# Mutating a nanobody against an antiterminator Q family protein

The surface this nanobody covers is mostly helical, with neighboring loops at its edges. It belongs to an antiterminator Q family protein from Aeromonadaceae, and it mixes tyrosines and aliphatic side chains with polar and charged ones.

Target sequence: MNVKHLLQNWGNWSRCRIGTEYPPVALGMVDAVRWSQNSLDLTFTDEIALAVDRSVAELKNFEGEGRNLHYLLKHYYVSCYSCRYLSEVYNCRPDRISRELARAEMWVAARLHSDPLVRVA

Starting nanobody: EVQLVESGGGLVQPGGSLRLSCAASGGTSSISEMGWFRQAPGKEREFVAAILFEIGGTAYADSVKGRFTISADNSKNTAYLQMNSLKPEDTAVYYCAKRSNFYSADWGQGTLVTVSS

A model of the two together, with the target as the first chain:
């Protein structure tokens, strides 16, 4: 399972674990395709989800670019904000959003590569 | 749990100005993400403006850019929407919303803005 797919499942897992009482809400312009997806792969366990969640959280502890990459992953995968909306709130061009997402995804992939739980999945 | 109270709505002539406030109480004191939405009679609720505090960014619907400004005062847990150059099509119930985390949101009850000559 590639890192984009892991992060998609992690985003869906994050929104679903709030429970059924309060459905997920977006406070901005979402990507309709990603927003409508709420299923998880059968192999995406809570243990894998927590490993991904920890890897994303580690970015926040890095000063400078790491904090921005942490929030970008959450806004993109958990809140499902569109790249257009993200380019506006981050005050940059959409291709910059794509590059920064790729950087954050590569970091998470590298971190998860050394995690024996995720390598089994 | 967070309670949100909107205020500042009312009747104004076209070209006029209003300032909406949204005070948050309860829950954690930090604001991570706040936004304004509006719903005109017979229409779906639509996005107006948002402020994301973690990154210091704002975004606006195309229909309000240049006329509306979102801001916030973290010490008062309050967000503001400054509405200038108001038009009859801005008539709606304005709702504020707040997220303290990425998983849930709280909504206010709404404040009516009527732009009419």
């Amino acid at each position: 399972m590639n890192v984009k797919h892991l992060l998609q499942n992690w985003g869906n897992w994050s929104r679903c674990r709030i429970g059924t009482e309060y459905p997920p809400v977006a406070l901005g312009m979402v990507d309709a395709v990603r927003w409508s997806q709420n299923s998880l792969d059968l192999t995406f366990t809570d243990e894998i989800a927590l490993a991904v969640d920890r890897s994303v959280a580690e970015l926040k502890n890095f000063e400078g670019e790491g904090r921005n990459l942490h929030y970008l992953l959450k806004h993109y995968y958990v809140s499902c904000y569109s790249c257009r909306y993200l380019s506006e709130v981050y005050n940059c061009r959409p291709d910059r959003i794509s590059r920064e997402l790729a950087r954050a995804e590569m970091w998470v992939a590298a971190r998860l590569h050394s995690d024996p739980l995720v390598r089994v999945a | 749990e967070v309670q949100l109270v909107e205020s500042g709505g009312g009747l104004v002539q076209p070209g006029g100005s209003l300032r909406l406030s949204c005070a948050a109480s309860g829950g954690t004191s930090s604001i991570s993400e706040m936004g304004w939405f509006r719903q005109a009679p017979g229409k779906e609720r639509e996005f107006v403006a948002a402020i994301l505090f973690e990154i210091g960014g704002t975004a606006y619907a195309d229909s309000v850019k240049g006329r509306f400004t979102i801001s916030a005062d973290n010490s008062k847990n309050t967000a503001y929407l400054q509405m200038n150059s108001l038009k009859p099509e801005d008539t709606a119930v304005y709702y504020c919303a707040k997220r303290s985390n990425f998983y849930s949101a709280d909504w206010g009850q709404g404040t009516l803005v009527t732009v009419s000559s």

Every structure and binding outcome here is computed, and none has been checked by experiment. Numbering runs sequentially along each chain, with no antibody scheme. Mutations are always in the binder, and each trial is compared with the reference, the best design so far.

## Trial 1: I55→V + A97→L + F102→L + Y103→K

With these mutations, the predicted complex seems more loosely bound. In CDR3, F102 lies against target Y71, K74, H75 and V78, and Y103 against S14, I18 and V78. L102 reaches only target I18, while K103 and L97 find no steady partner. In CDR2, V55 keeps target Y90 but loses V89. The shrinking hydrophobic contact is a plausible cause.

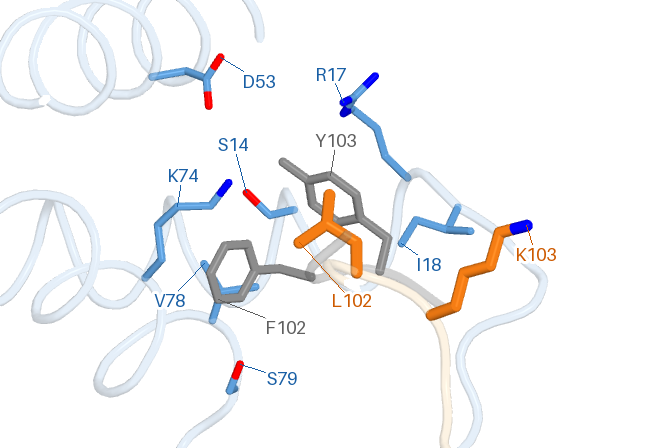
Y103→K and F102→L near target I18, K74 and V78, with old side chains gray, new ones orange and target residues blue. These views use one predicted model apiece and draw its polar contacts as dashes; only those that persist from model to model count as bonds in the text.

## Trial 2: G57→Q + A59→R + R99→N + F102→L

This set is predicted to make the nanobody bind far worse, and the mutant cannot be placed reliably. In the reference, R99 hydrogen-bonds to target S79, Y81 and the V25 backbone, a span asparagine is probably too short to cover. Arginine may also crowd the spot where A59 meets target Y85 and E88.

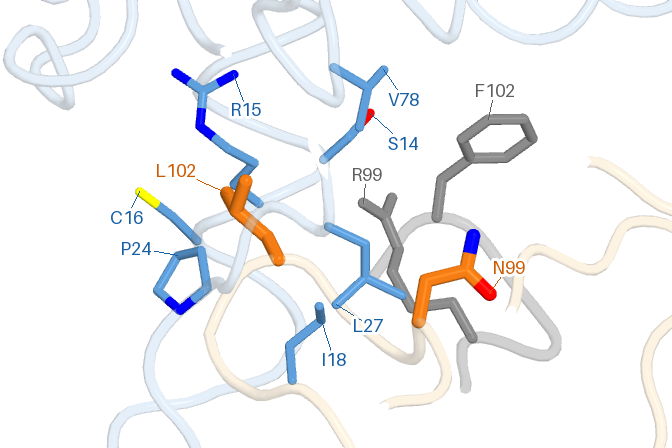
F102→L and R99→N overlaid on the reference pose, with target I18, L27 and V78.

## Trial 3: I55→F + K98→V + Y103→M + S104→W

Honestly, this mutant looks like a big step backward in the model, with no dependable binding position. It changes two established contacts, I55 against target V89 and Y90, and Y103 against S14, I18 and V78. K98 and S104 have little contact to lose, though a bulky tryptophan could disturb CDR3.

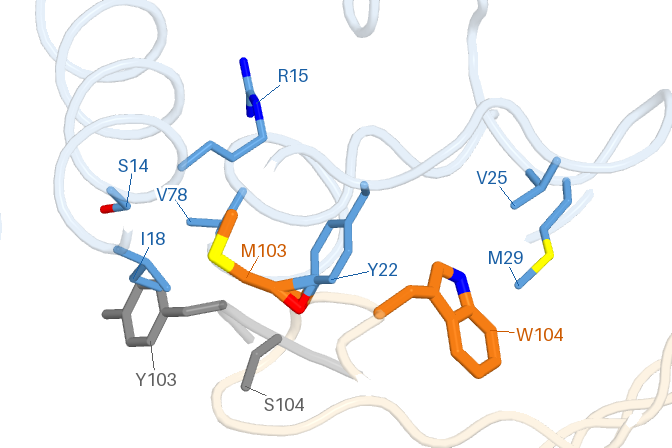
Y103→M and S104→W beside target S14, I18, Y22 and V78.

## Trial 4: L52→V + F102→N + Y103→D + S104→I

With these changes, the modelled complex seems more tightly bound, and the mutant becomes the reference. V52 keeps target V89 but releases H75. N102 only grazes target I18, D103 rests against it, and I104 brushes I18 and Y22.

Despite losing the aromatic contacts, the binder shifts into a pose where its E54 gains a backbone hydrogen bond with target R67. The new seating may explain the gain, but no single mutation can take credit.

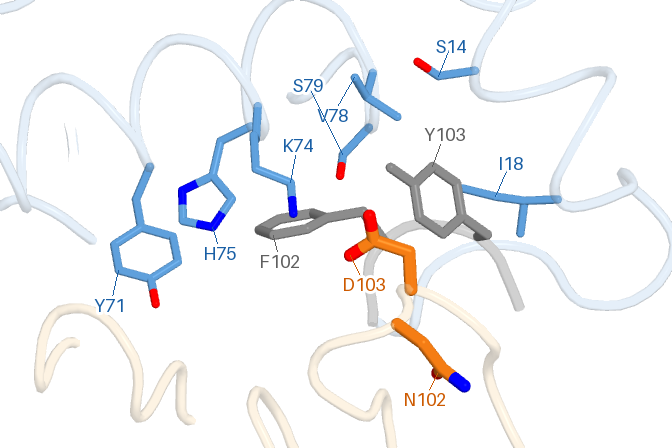
Y103→D and F102→N among target I18, Y71, K74 and V78.

## Trial 5: V52→F + N102→F + D103→Y

The prediction is that this trio makes the nanobody bind much worse. F52 spreads across target H75, Y81, Y85 and V89, while the restored F102 and Y103 recover partners including Y71 and V78, respectively. But the pose moves, and hydrogen bonds disappear from binder E33 to target Y85 and from binder E54 to target H75. The extra bulk may displace these polar pairings.

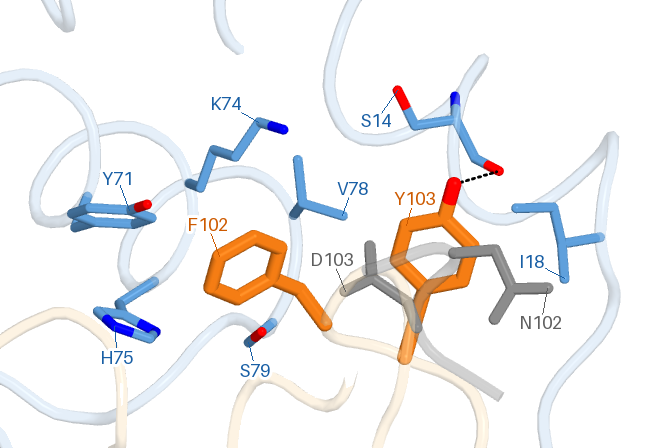
D103→Y and N102→F near target I18, Y71 and V78, with the old binder overlaid on the new pose.

## Trial 6: A50→G + I55→T + G57→L + D103→Y

This mutant looks like a major setback in the model, and its placement is uncertain. In the reference, I55 nestles among target Y71, H75, V89 and Y90. Threonine offers that largely hydrophobic patch less carbon and a hydroxyl to bury, while L57 adds bulk beside target V89. Either could hurt.

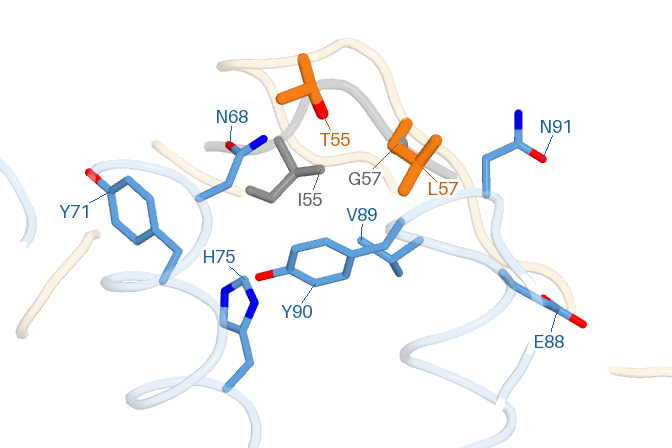
I55→T and G57→L overlaid on the reference pose, near target Y71, H75, V89 and Y90.

## Trial 7: A50→V + E54→L + N101→E + N102→I

With these mutations, the computed complex seems far looser, and no trustworthy arrangement emerges. E54 normally lies against target Y71 and hydrogen-bonds to H75, a bond leucine's side chain cannot make. The other replaced residues only skim the target, making E54→L a reasonable suspect.

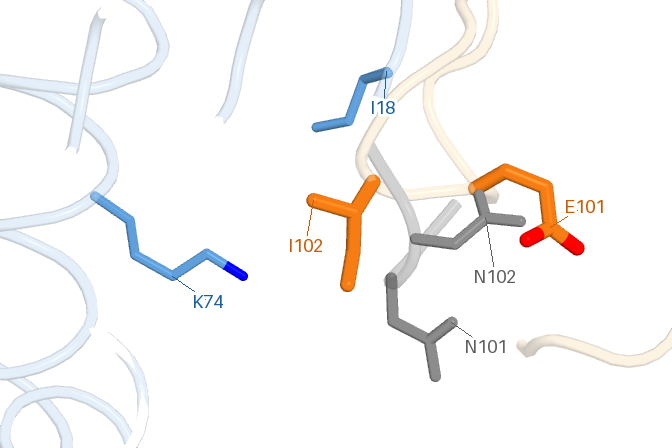
N102→I and N101→E overlaid on the reference pose, beside target I18 and K74.

## Trial 8: E54→V + G57→Y + T58→M + A59→F

This CDR2 rewrite is expected to make the nanobody bind far worse, leaving its position unresolved. The E54 carboxylate goes again, and rings replace tiny G57 and A59 along target Y85, E88 and V89. There may be too little room for them.

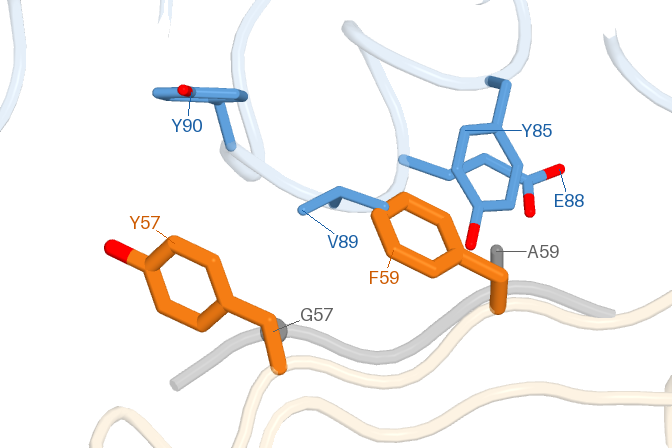
A59→F and G57→Y overlaid on the reference pose, against target Y85, E88 and V89.

## Trial 9: A97→M + N102→W + A105→I

This mutant looks like a predicted improvement and takes over as the reference. In CDR3, M97 meets target M29, where alanine met V25. W102 settles against target I18, which asparagine only grazed, while I105 loses alanine's contact with target Y22.

Better hydrophobic contact may be responsible. Binder K65 also no longer sits close to target R84, which could ease repulsion between their positive charges.

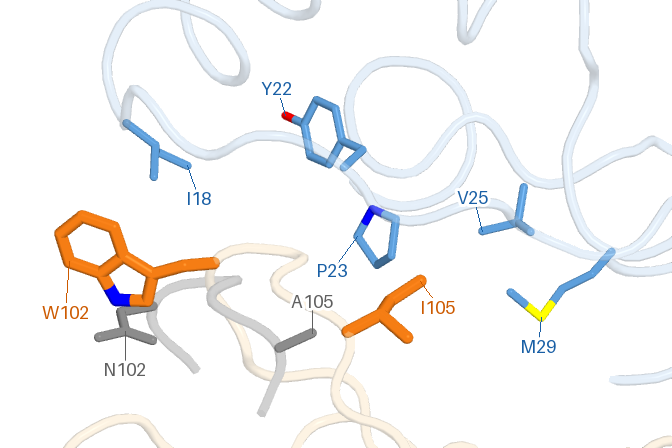
N102→W and A105→I with target I18, Y22, V25 and M29.

## Trial 10: V52→F + I55→F + R99→K

With these swaps, the modelled complex seems much more loosely bound and has no reliable geometry. Two rings replace branched side chains that share target V89, possibly crowding it. Lysine keeps the charge of R99 but lacks the broad guanidinium group suited to bridging target S79 and Y81.

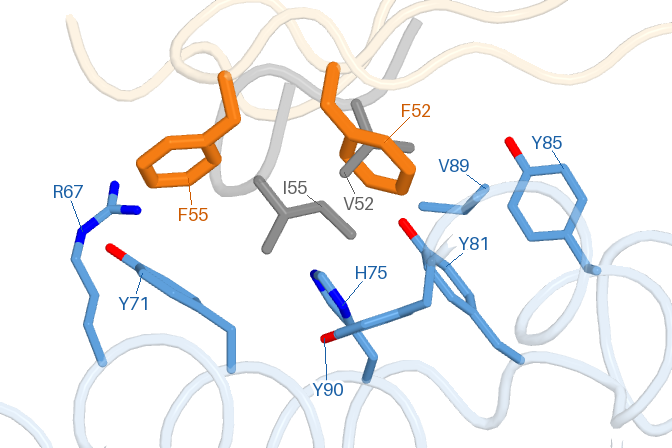
I55→F and V52→F overlaid on the reference pose, among target Y71, H75, V89 and Y90.

## Trial 11: V52→T + E54→D + D103→F

These mutations make the nanobody bind far worse in the prediction, with no credible placement. T52 puts a hydroxyl where valine meets target V89, and the shorter D54 may fall short of target H75. D103 hydrogen-bonds to target S79 in the current reference, which a phenylalanine side chain cannot do.

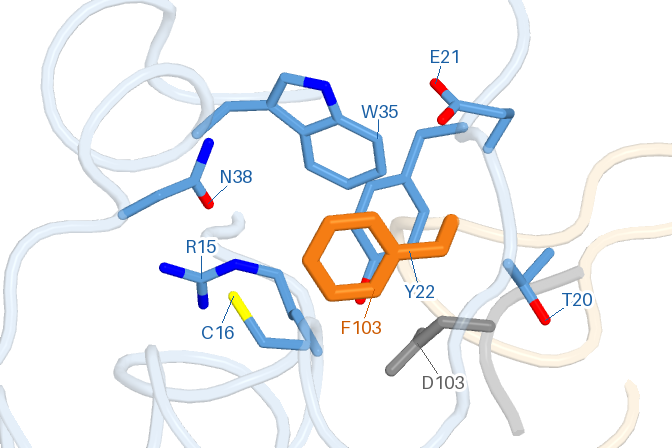
D103→F overlaid on the reference pose, with target R15, T20, Y22 and W35.

## Trial 12: V52→F + G57→Y + A59→Y + R99→S

Frankly, this mutant looks like a large predicted loss, and where it would sit is unclear. Three aromatics replace compact residues facing target Y85, E88 and V89, and serine is probably too short to link target S79 and Y81. Crowding and lost hydrogen bonds could both contribute.

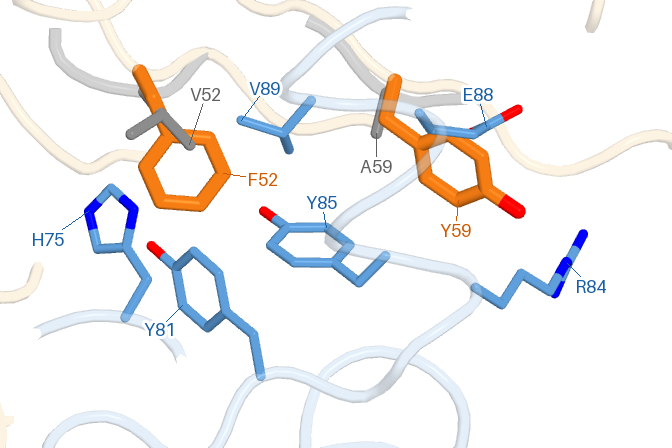
A59→Y and V52→F overlaid on the reference pose, near target Y85, E88 and V89.

## Trial 13: V52→Y + I55→L + G57→S + R99→S

With this combination, the computed complex seems far less tightly bound and finds no convincing pose. L55 stays hydrophobic but changes the shape presented to target V89 and Y90. It arrives with another ring at binder position 52 and another loss of R99, so its own effect is unknown.

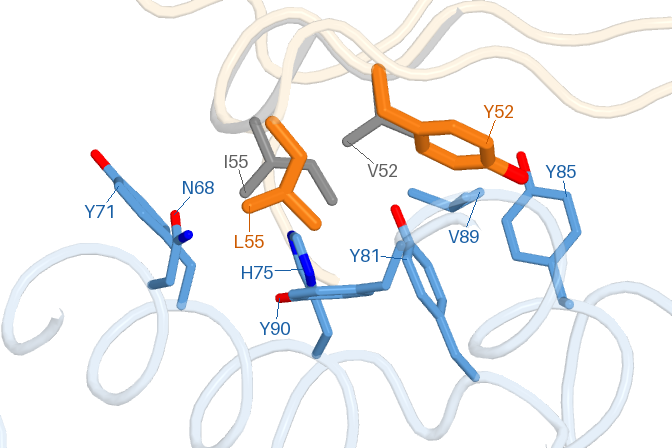
V52→Y and I55→L overlaid on the reference pose, near target H75, Y85, V89 and Y90.

## Trial 14: V52→H + E54→Y + T58→R

This trio is predicted to make the nanobody bind worse. H52 keeps target V89, adds Y81 and hydrogen-bonds to Y85, but binder E33 loses its own bond to that tyrosine. Y54 still touches target Y71 without the bonds to R67 and H75, and binder I55 also loses H75. R58 stays peripheral. A new salt bridge from binder D103 to target K74 apparently cannot compensate.

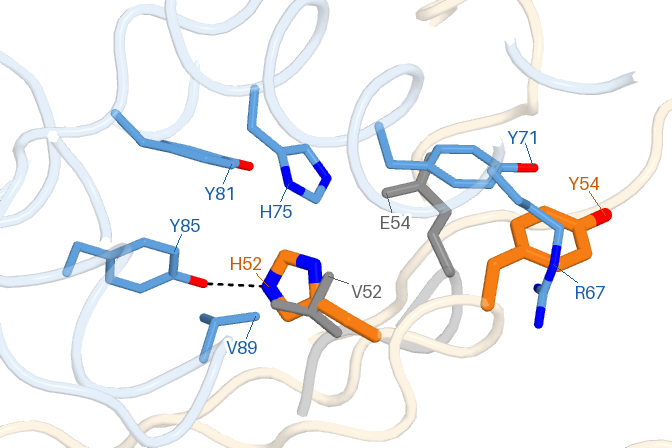
V52→H and E54→Y among target R67, Y71, H75, Y85 and V89.

## Trial 15: A50→S + E54→D + G57→R + D103→Y

In the model, this mutant looks like a long step backward, with no dependable docking position. Shortening E54 and replacing D103 put their hydrogen bonds to target H75 and S79 at risk, while R57 brings a long, charged side chain beside target V89. The effects cannot be separated.

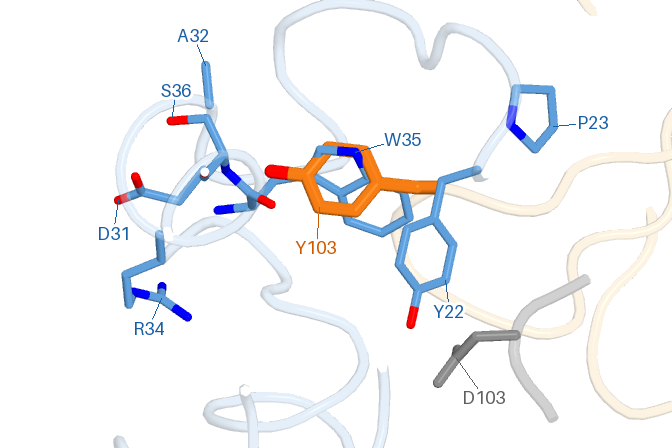
D103→Y overlaid on the reference pose, with target Y22, D31, R34 and W35.

## Trial 16: T58→S + R99→N + I105→T

With these mutations, the predicted complex seems much more loosely bound. N99 keeps the hydrogen bond to target Y81 but loses S79. Further away, binder E54 loses its backbone bond with target R67, and binder I55 slips off H75. Contacts at binder positions 58 and 105 are unchanged, so losing the arginine is the likeliest cause.

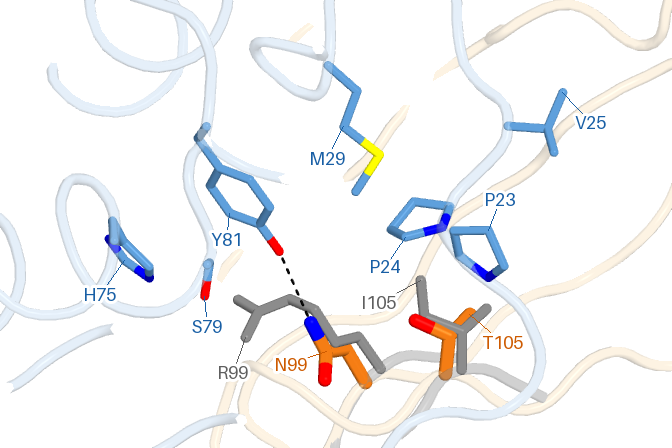
R99→N and I105→T with target V25, M29, S79 and Y81.

## What this target wants from a binder

The best design comes from trial 9 and carries L52→V + A97→M + F102→W + Y103→D + S104→I + A105→I relative to the start. It is predicted to bind far better than the starting nanobody, with moderate confidence in the modelled interface.

Final nanobody: EVQLVESGGGLVQPGGSLRLSCAASGGTSSISEMGWFRQAPGKEREFVAAIVFEIGGTAYADSVKGRFTISADNSKNTAYLQMNSLKPEDTAVYYCMKRSNWDIIDWGQGTLVTVSS

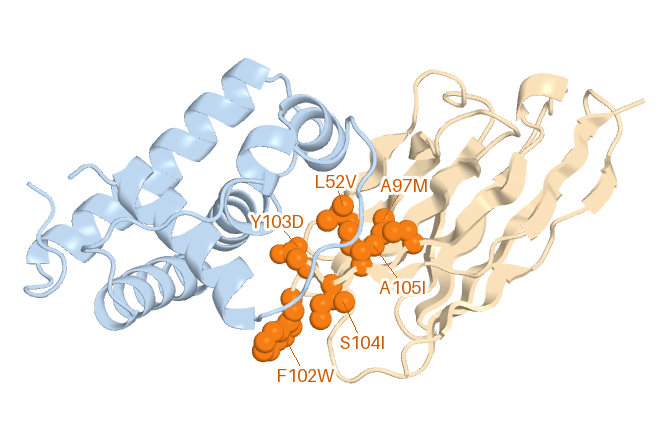
The final complex, with the target pale blue, the binder pale orange and side chains that differ from the start as orange spheres.

In CDR2, the predictions favor compact hydrophobic residues: V52 against target V89, I55 among target Y71, H75, V89 and Y90, and A59 against target Y85 and E88. In CDR3, they favor larger hydrophobic groups, with M97 on target M29 and W102 on target I18, while I104 meets target T20.

The favored polar groups link binder R99 to target S79 and Y81, binder D103 to S79, binder E54 to H75 and R67, and binder E33 to Y81 and Y85. The framework adds salt bridges from D62 to target R84 and from K65 to target E88, and sets F37 and F47 against target M29 and Y85.

The predictions argue against replacing R99, E54 or I55, putting a ring at binder position 52, or enlarging G57 and A59. Since mutations always came in groups, these are recurring patterns whose individual effects remain uncertain.